Designing a minibinder against a cyanobacterial polyketide cyclase family protein

The target is a protein from Cyanophyceae annotated as "polyketide cyclase / dehydrase and lipid transport", or possibly one domain of it. The site is a largely hydrophobic helix and the loop leading into it, flanked by strands and another loop.

Target sequence: MLGTFQSSTIRIEVEASSSTLQRCLTEVGLLQQWLWPQQLQGSLPARLELGSTFAVQWGPVSITHQVETLLPKRLRLLMWGGADGYCDWMWGNGWVQLRVEAVSLLPLGLGQLLLLRQLQQFAQSQEQRPS

The starting binder was a helical protein of 94 residues: DEEEDKMAAEALLWGVEQAIKLLKEDDDDDLDDAIEALEKARDKLKKYIDEDGGDLDEVFNEVFAILDEGMDIEELFEKIAKALLKKLEKELAQ

All structures here were computed, as was every verdict on whether binding rose, fell or held, so nothing was measured. Each mutant was made from the running best and compared with it. Swaps are always in the binder.

The first mutant combined G to L at position 15, I to L at 73, E to M at 74 and F to W at 77. G15 grazed target P107 and L110, I73 lay against W36 and L114, E74 hydrogen bonded to W36, and F77 sat among W36, W58, G111 and L114. This set was predicted to impair binding, and it was dropped. The model could not place it reliably on the target. A tryptophan may have been too big for the space around F77, but any of the swaps could have been responsible.

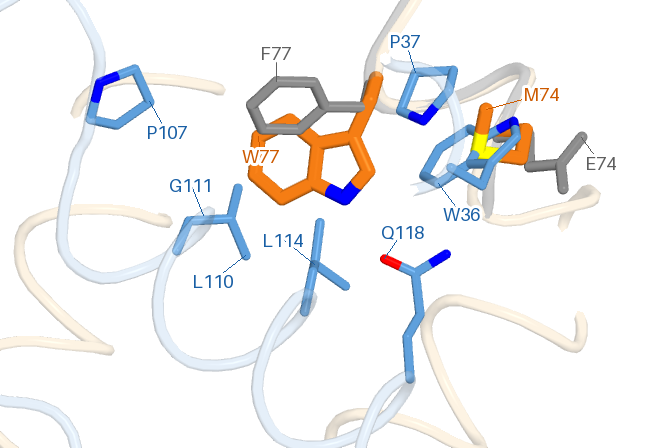
F77W and E74M laid onto the earlier pose near target W36, G111 and L114, with old side chains gray, new ones orange and target residues blue. Each close-up shows one of several predicted models, with close polar atoms joined by dashes; the discussion ignores those that don't recur across predictions.

Next came Q to L at position 18, F to I at 77, I to V at 80 and L to F at 84. Besides the F77 contacts, this involved target P107, which I80 rested on and Q18 brushed, and L105 and L106, which met L84. Predicted affinity turned out lower, so the starting design stayed. Again no dependable complex emerged. Shrinking residues 77 and 80 might have left hydrophobic surface uncovered, though neither swap was tested alone.

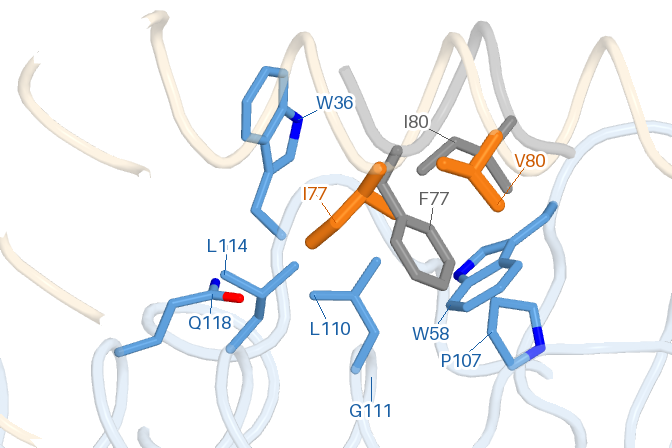
F77I and I80V near target W58, P107, G111 and L114.

Another mutant had only I to P at position 73, in binder helix 4, where the isoleucine touched target W36 and L114. This variant was expected to bind far more tightly, and it became the running best. The proline kept L114 and gave up W36, while binder F77 gained L106 and P107. Proline is often comfortable near the start of a helix, and its compact ring may have let this one settle more closely against the target.

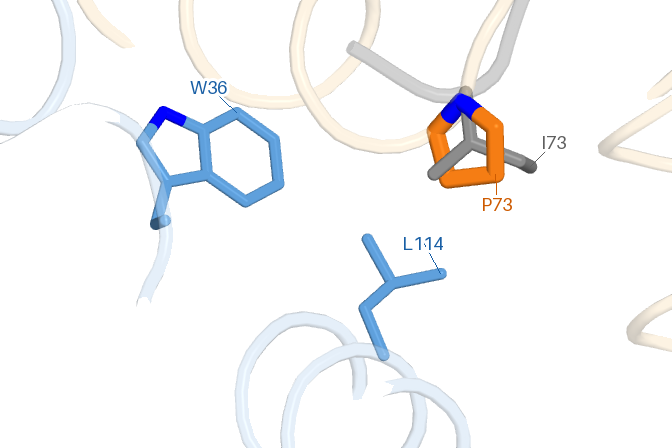
I73P beside target W36 and L114.

Then came V to A at position 63, in helix 3, where the valine only skimmed target L113. With alanine there, predicted affinity fell sharply, and the valine was kept. The mutant had no convincing placement. So faint a contact does not explain the loss; perhaps V63 supported the binder's own core.

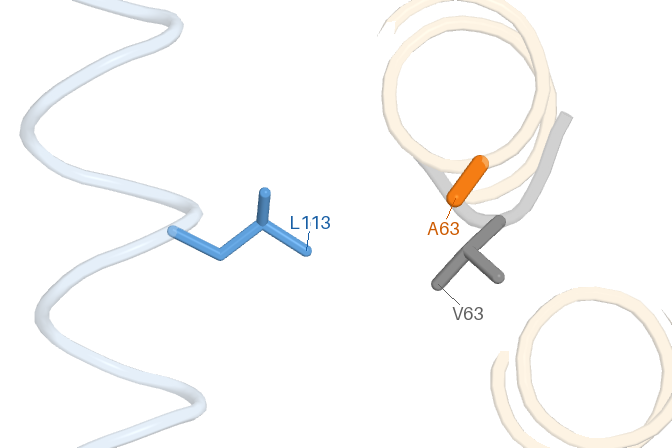
V63A beside target L113.

The next pair was W to N at position 14 and F to Y at 64. W14 lay on target T4 and Q6, and F64 on L114 and R117. Together they were predicted to improve binding, and both were carried forward. N14 made no lasting target contact, while Y64 kept the phenylalanine's partners. Binder Q18 gained a hydrogen bond to the L105 backbone, the D57 backbone gained one to R117, and E78 reached W58, although E74 lost a bond to Q118. Tyrosine plausibly suits a spot between a leucine and an arginine, but the credit cannot be divided between the swaps.

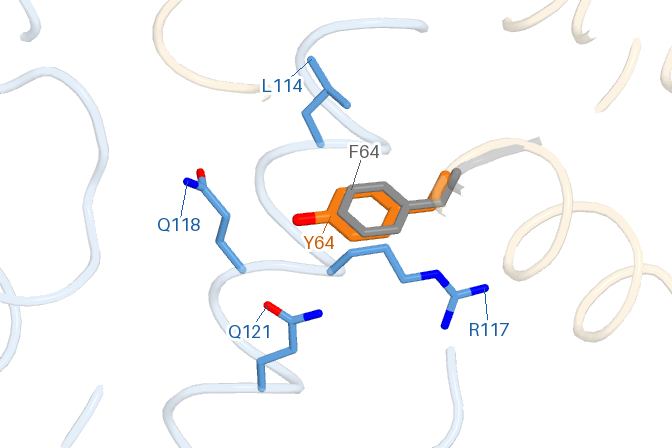
F64Y near target L114, R117, Q118 and Q121.

Q to I at position 18 came next. The glutamine now had that bond to the target L105 backbone and also leaned on P107. Computed affinity was about unchanged, so Q18 stayed. Isoleucine kept the P107 contact but could not make the bond, and binder E78 left W58. The bond was apparently worth little, or hydrophobic packing made up for it.

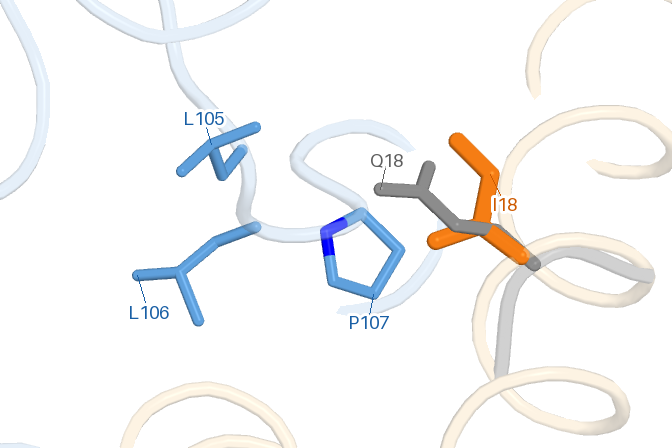
Q18I near target L105, L106 and P107.

L to F at position 56 changed a helix 3 residue with no consistent target contact. The variant was predicted to bind more tightly and took over as the running best. F56 reached I10 on the target strand, as did binder A8 and L12, while A11 met S8. L12 left L110, and the Q18 to L105 and D57 to R117 hydrogen bonds disappeared. The larger ring seems to have extended the hydrophobic interface onto the strand, outweighing those losses.

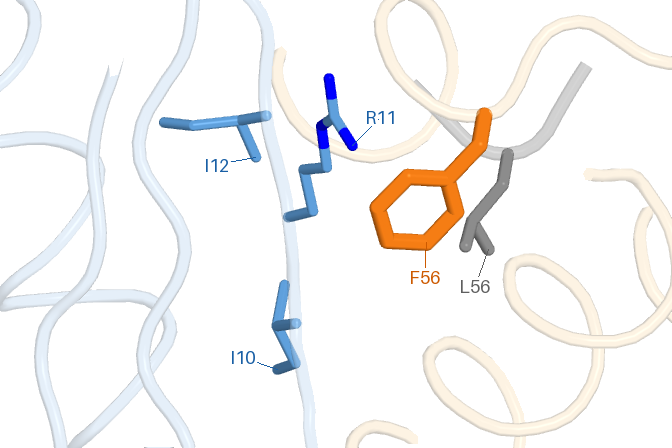
L56F beside target I10, R11 and I12.

The following mutant carried L to N at position 12, L to F at 38, D to V at 57 and F to Q at 60. L12 touched target I10 and L113, and L38 was just within reach of L110. D57 hydrogen bonded to the E13 backbone despite their like charges, and F60 nestled among I10, I12, L113, L116 and R117. With these swaps, modelled affinity dropped steeply, and none was kept. No trustworthy binding arrangement was found. Putting polar amides at 12 and 60, against a greasy surface, is a likely cause, though the other swaps may have contributed.

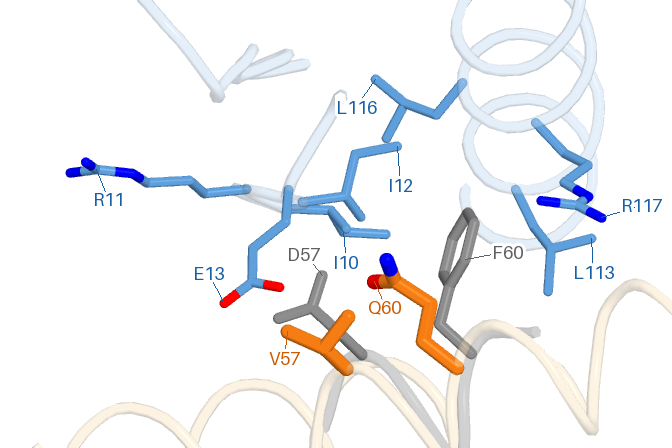
F60Q and D57V laid onto the earlier pose near target I10, I12, E13, L113 and R117.

L to H at position 12 was then paired with V to Y at 63. The leucine lay on target I10 and L113, and the valine on L113. The pair was expected to weaken binding and was set aside. H12 hydrogen bonded to S8 and Q112 and touched G109, while Y63 met L110 and L113. Binder E4 even gained a salt bridge to R99. However, both residue 12 and A8 lost I10, and A11 lost S8. The new polar contacts may not have repaid the lost packing, or tyrosine may have crowded the binder's core.

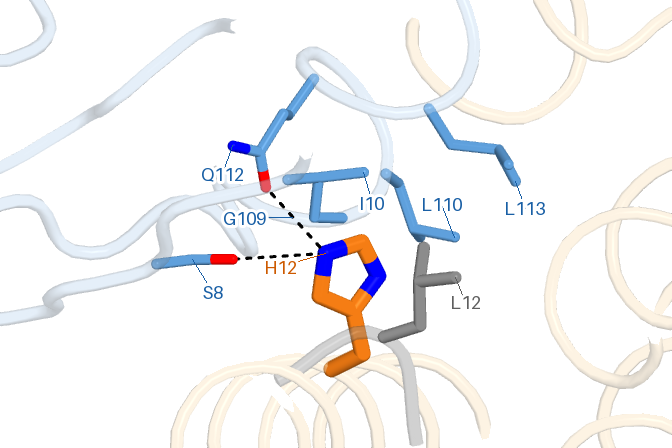
L12H near target S8, I10, G109, Q112 and L113.

F to V at position 60 was tried alone, replacing the ring that spanned target I10, I12, L113, L116 and R117. Predicted affinity came out lower, so F60 remained. Valine only grazed I12 and L113, and binder A8, L12 and F56 all lost I10. New polar links appeared, including a salt bridge from binder D68 to R117, but they seemingly could not make up for a side chain too short to fill the space between strand and helix.

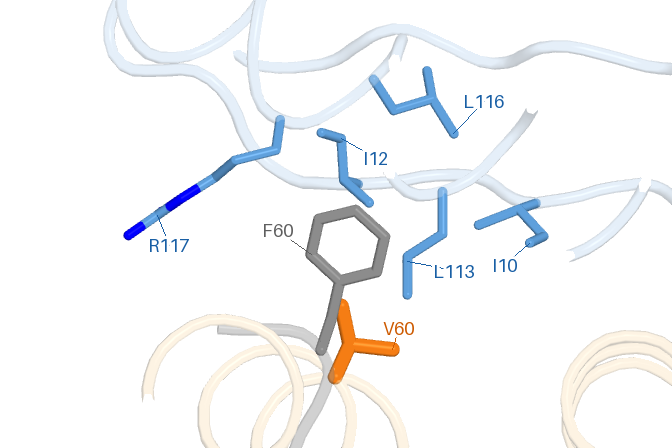
F60V among target I10, I12, L113, L116 and R117.

Q to I at position 18 returned, now with L to W at 67. Q18 rested on target P107, and L67 lightly touched L110 and L113. This mutant was expected to bind far less tightly and was discarded. I18 kept P107, and W67 pressed on L110, L113 and L114, but binder Y64 lost L114 and D57 lost its contacts with E13. Since the swap at 18 had been neutral in an earlier background, the tryptophan is the likelier cause, perhaps by wedging the surfaces apart.

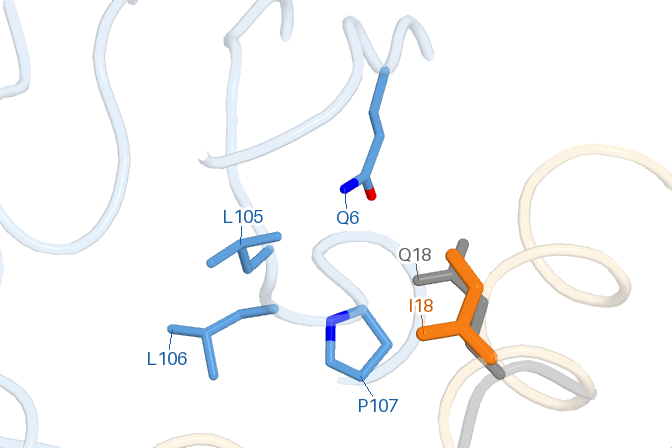
Q18I near target Q6, L105, L106 and P107.

Next was A to R at position 81, where the helix 4 alanine sat against target V61. With arginine in place, computed affinity fell a long way, so A81 stayed. R81 lay on W58 and P60, while binder F77 lost L106 and P107 and E78 lost G59. A long, charged side chain in this tight spot probably pushed the helix out of its seat.

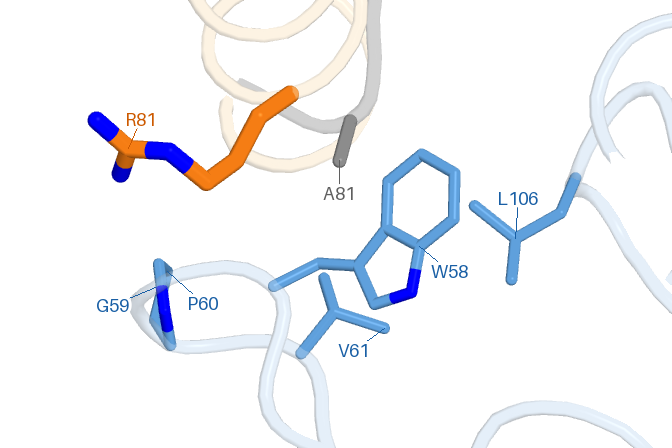
A81R near target W58, G59, P60, V61 and L106.

E to A at position 78 shortened a side chain that rested on target G59. It was predicted to make no real difference to binding, and E78 was retained. The alanine only brushed W58, G59 and P60, which suggests that the glutamate contributed little.

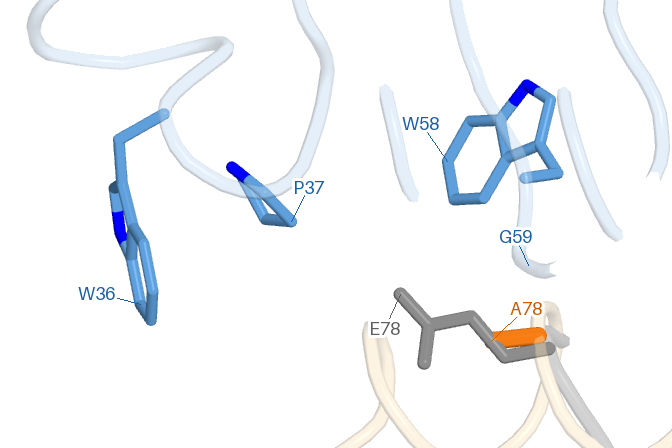
E78A near target W36, P37, W58 and G59.

Another mutant combined F to L at position 60, E to M at 78, L to A at 84 and L to M at 88. F60 bridged the target strand and helix, E78 touched G59, L84 touched L105 and L106, and L88 touched L105. Predicted affinity was about the same, and the running best stood. L60 held only L113, and binder A8, L12 and F56 lost I10. M78 kept G59, A84 nearly let go, M88 reached L2 as well as L105, and Q18 regained its bond to L105. Leucine may fill position 60 better than valine, or the other swaps may have masked a loss.

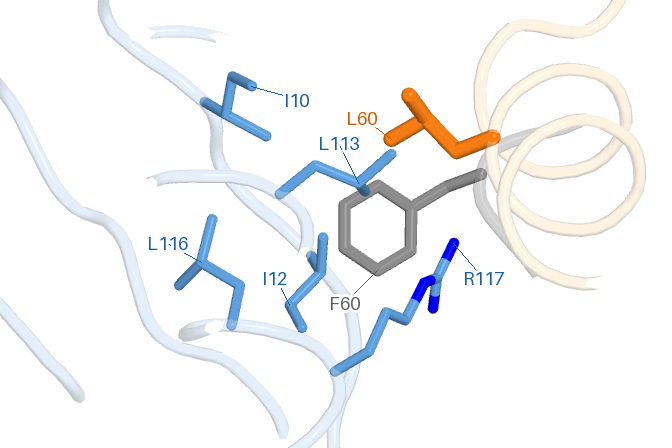
F60L among target I10, I12, L113, L116 and R117.

Then came A to V at position 11, G to D at 15, E to S at 74 and L to A at 88. A11 lay on target S8, G15 skimmed P107 and L110, E74 touched W36, and L88 touched L105. The variant was expected to bind more tightly, and all these swaps entered the running best. V11 kept S8, S74 hydrogen bonded to Q118, and A88 drew back from L105. Binder L12 traded L113 for G109, A8 left I10, and Q18 left P107. D15 settled against P107 and L110 and hydrogen bonded to the backbone of G109 and L110. The first turn of a helix has free NH groups and a partial positive charge, so an aspartate capping it is an attractive explanation, although that swap was never isolated.

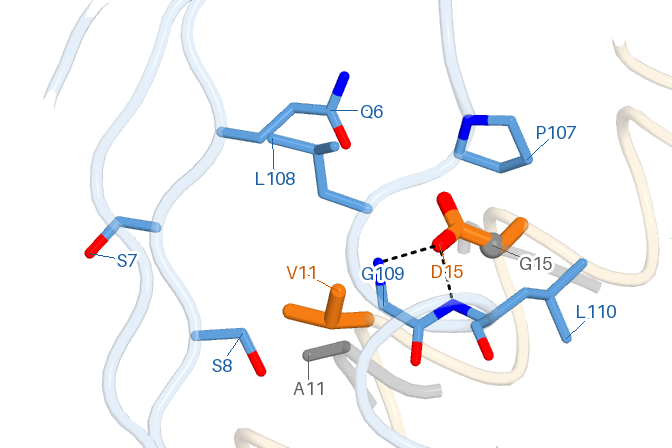
G15D and A11V near target S8, P107, G109 and L110.

E to R at position 4 was combined with L to Q at 84. E4 had only slight contact with target T9, as did L84 with L105, L106 and P107. With both swaps, modelled affinity held about level, and neither was adopted. R4 lay on T9 and R11, Q84 lay on L105, and binder L12 gained L110. Repulsion between the arginines may have offset the added packing, or these edge positions may simply matter little.

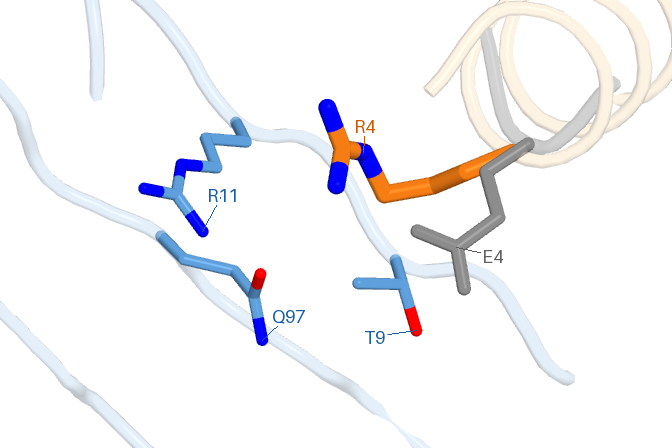
E4R near target T9, R11 and Q97.

The overall best therefore carried A11V, W14N, G15D, L56F, F64Y, I73P, E74S and L88A. It was predicted to bind far better than the starting design, with a confidently modelled interface.

Final sequence: DEEEDKMAAEVLLNDVEQAIKLLKEDDDDDLDDAIEALEKARDKLKKYIDEDGGDFDEVFNEVYAILDEGMDPSELFEKIAKALLKKAEKELAQ

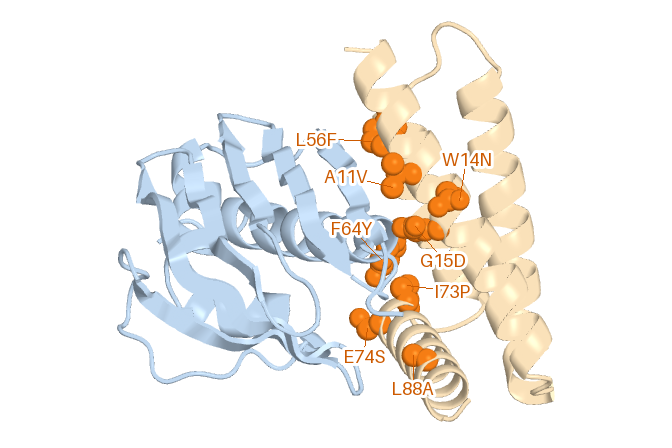
The final complex, with the target pale blue, the binder pale orange and side chains that differ from the start as orange spheres.

For this target, the predictions favor hydrophobic cover on both sides of the helix that carries L110, L113 and L114. On the strand side, that means phenylalanine at binder position 56 against target I10, a large hydrophobe at 60, with phenylalanine the best supported, and probably leucine at 12. On the other side, F77 reaches W58, L106, P107 and the helix, with I80 on P107 and L85 on P60 and V61. Proline at 73, against L114, gave the largest predicted gain of any single swap.

The favored design also has an aspartate at 15 capping the target helix, N61 and Y64 at target R117, S74 at Q118, and D57 bonded to the E13 backbone, though none of these was tested alone. Binder positions 4, 18, 78, 84 and 88 look fairly tolerant. The predictions argue against shrinking V63, cutting F60 down to valine, or putting arginine in place of A81, and less certainly against tryptophan at 67 or polar residues at 12 and 60. Extra hydrogen bonds and salt bridges did not rescue the mutants that gave up packing on target I10 and were predicted to bind less well.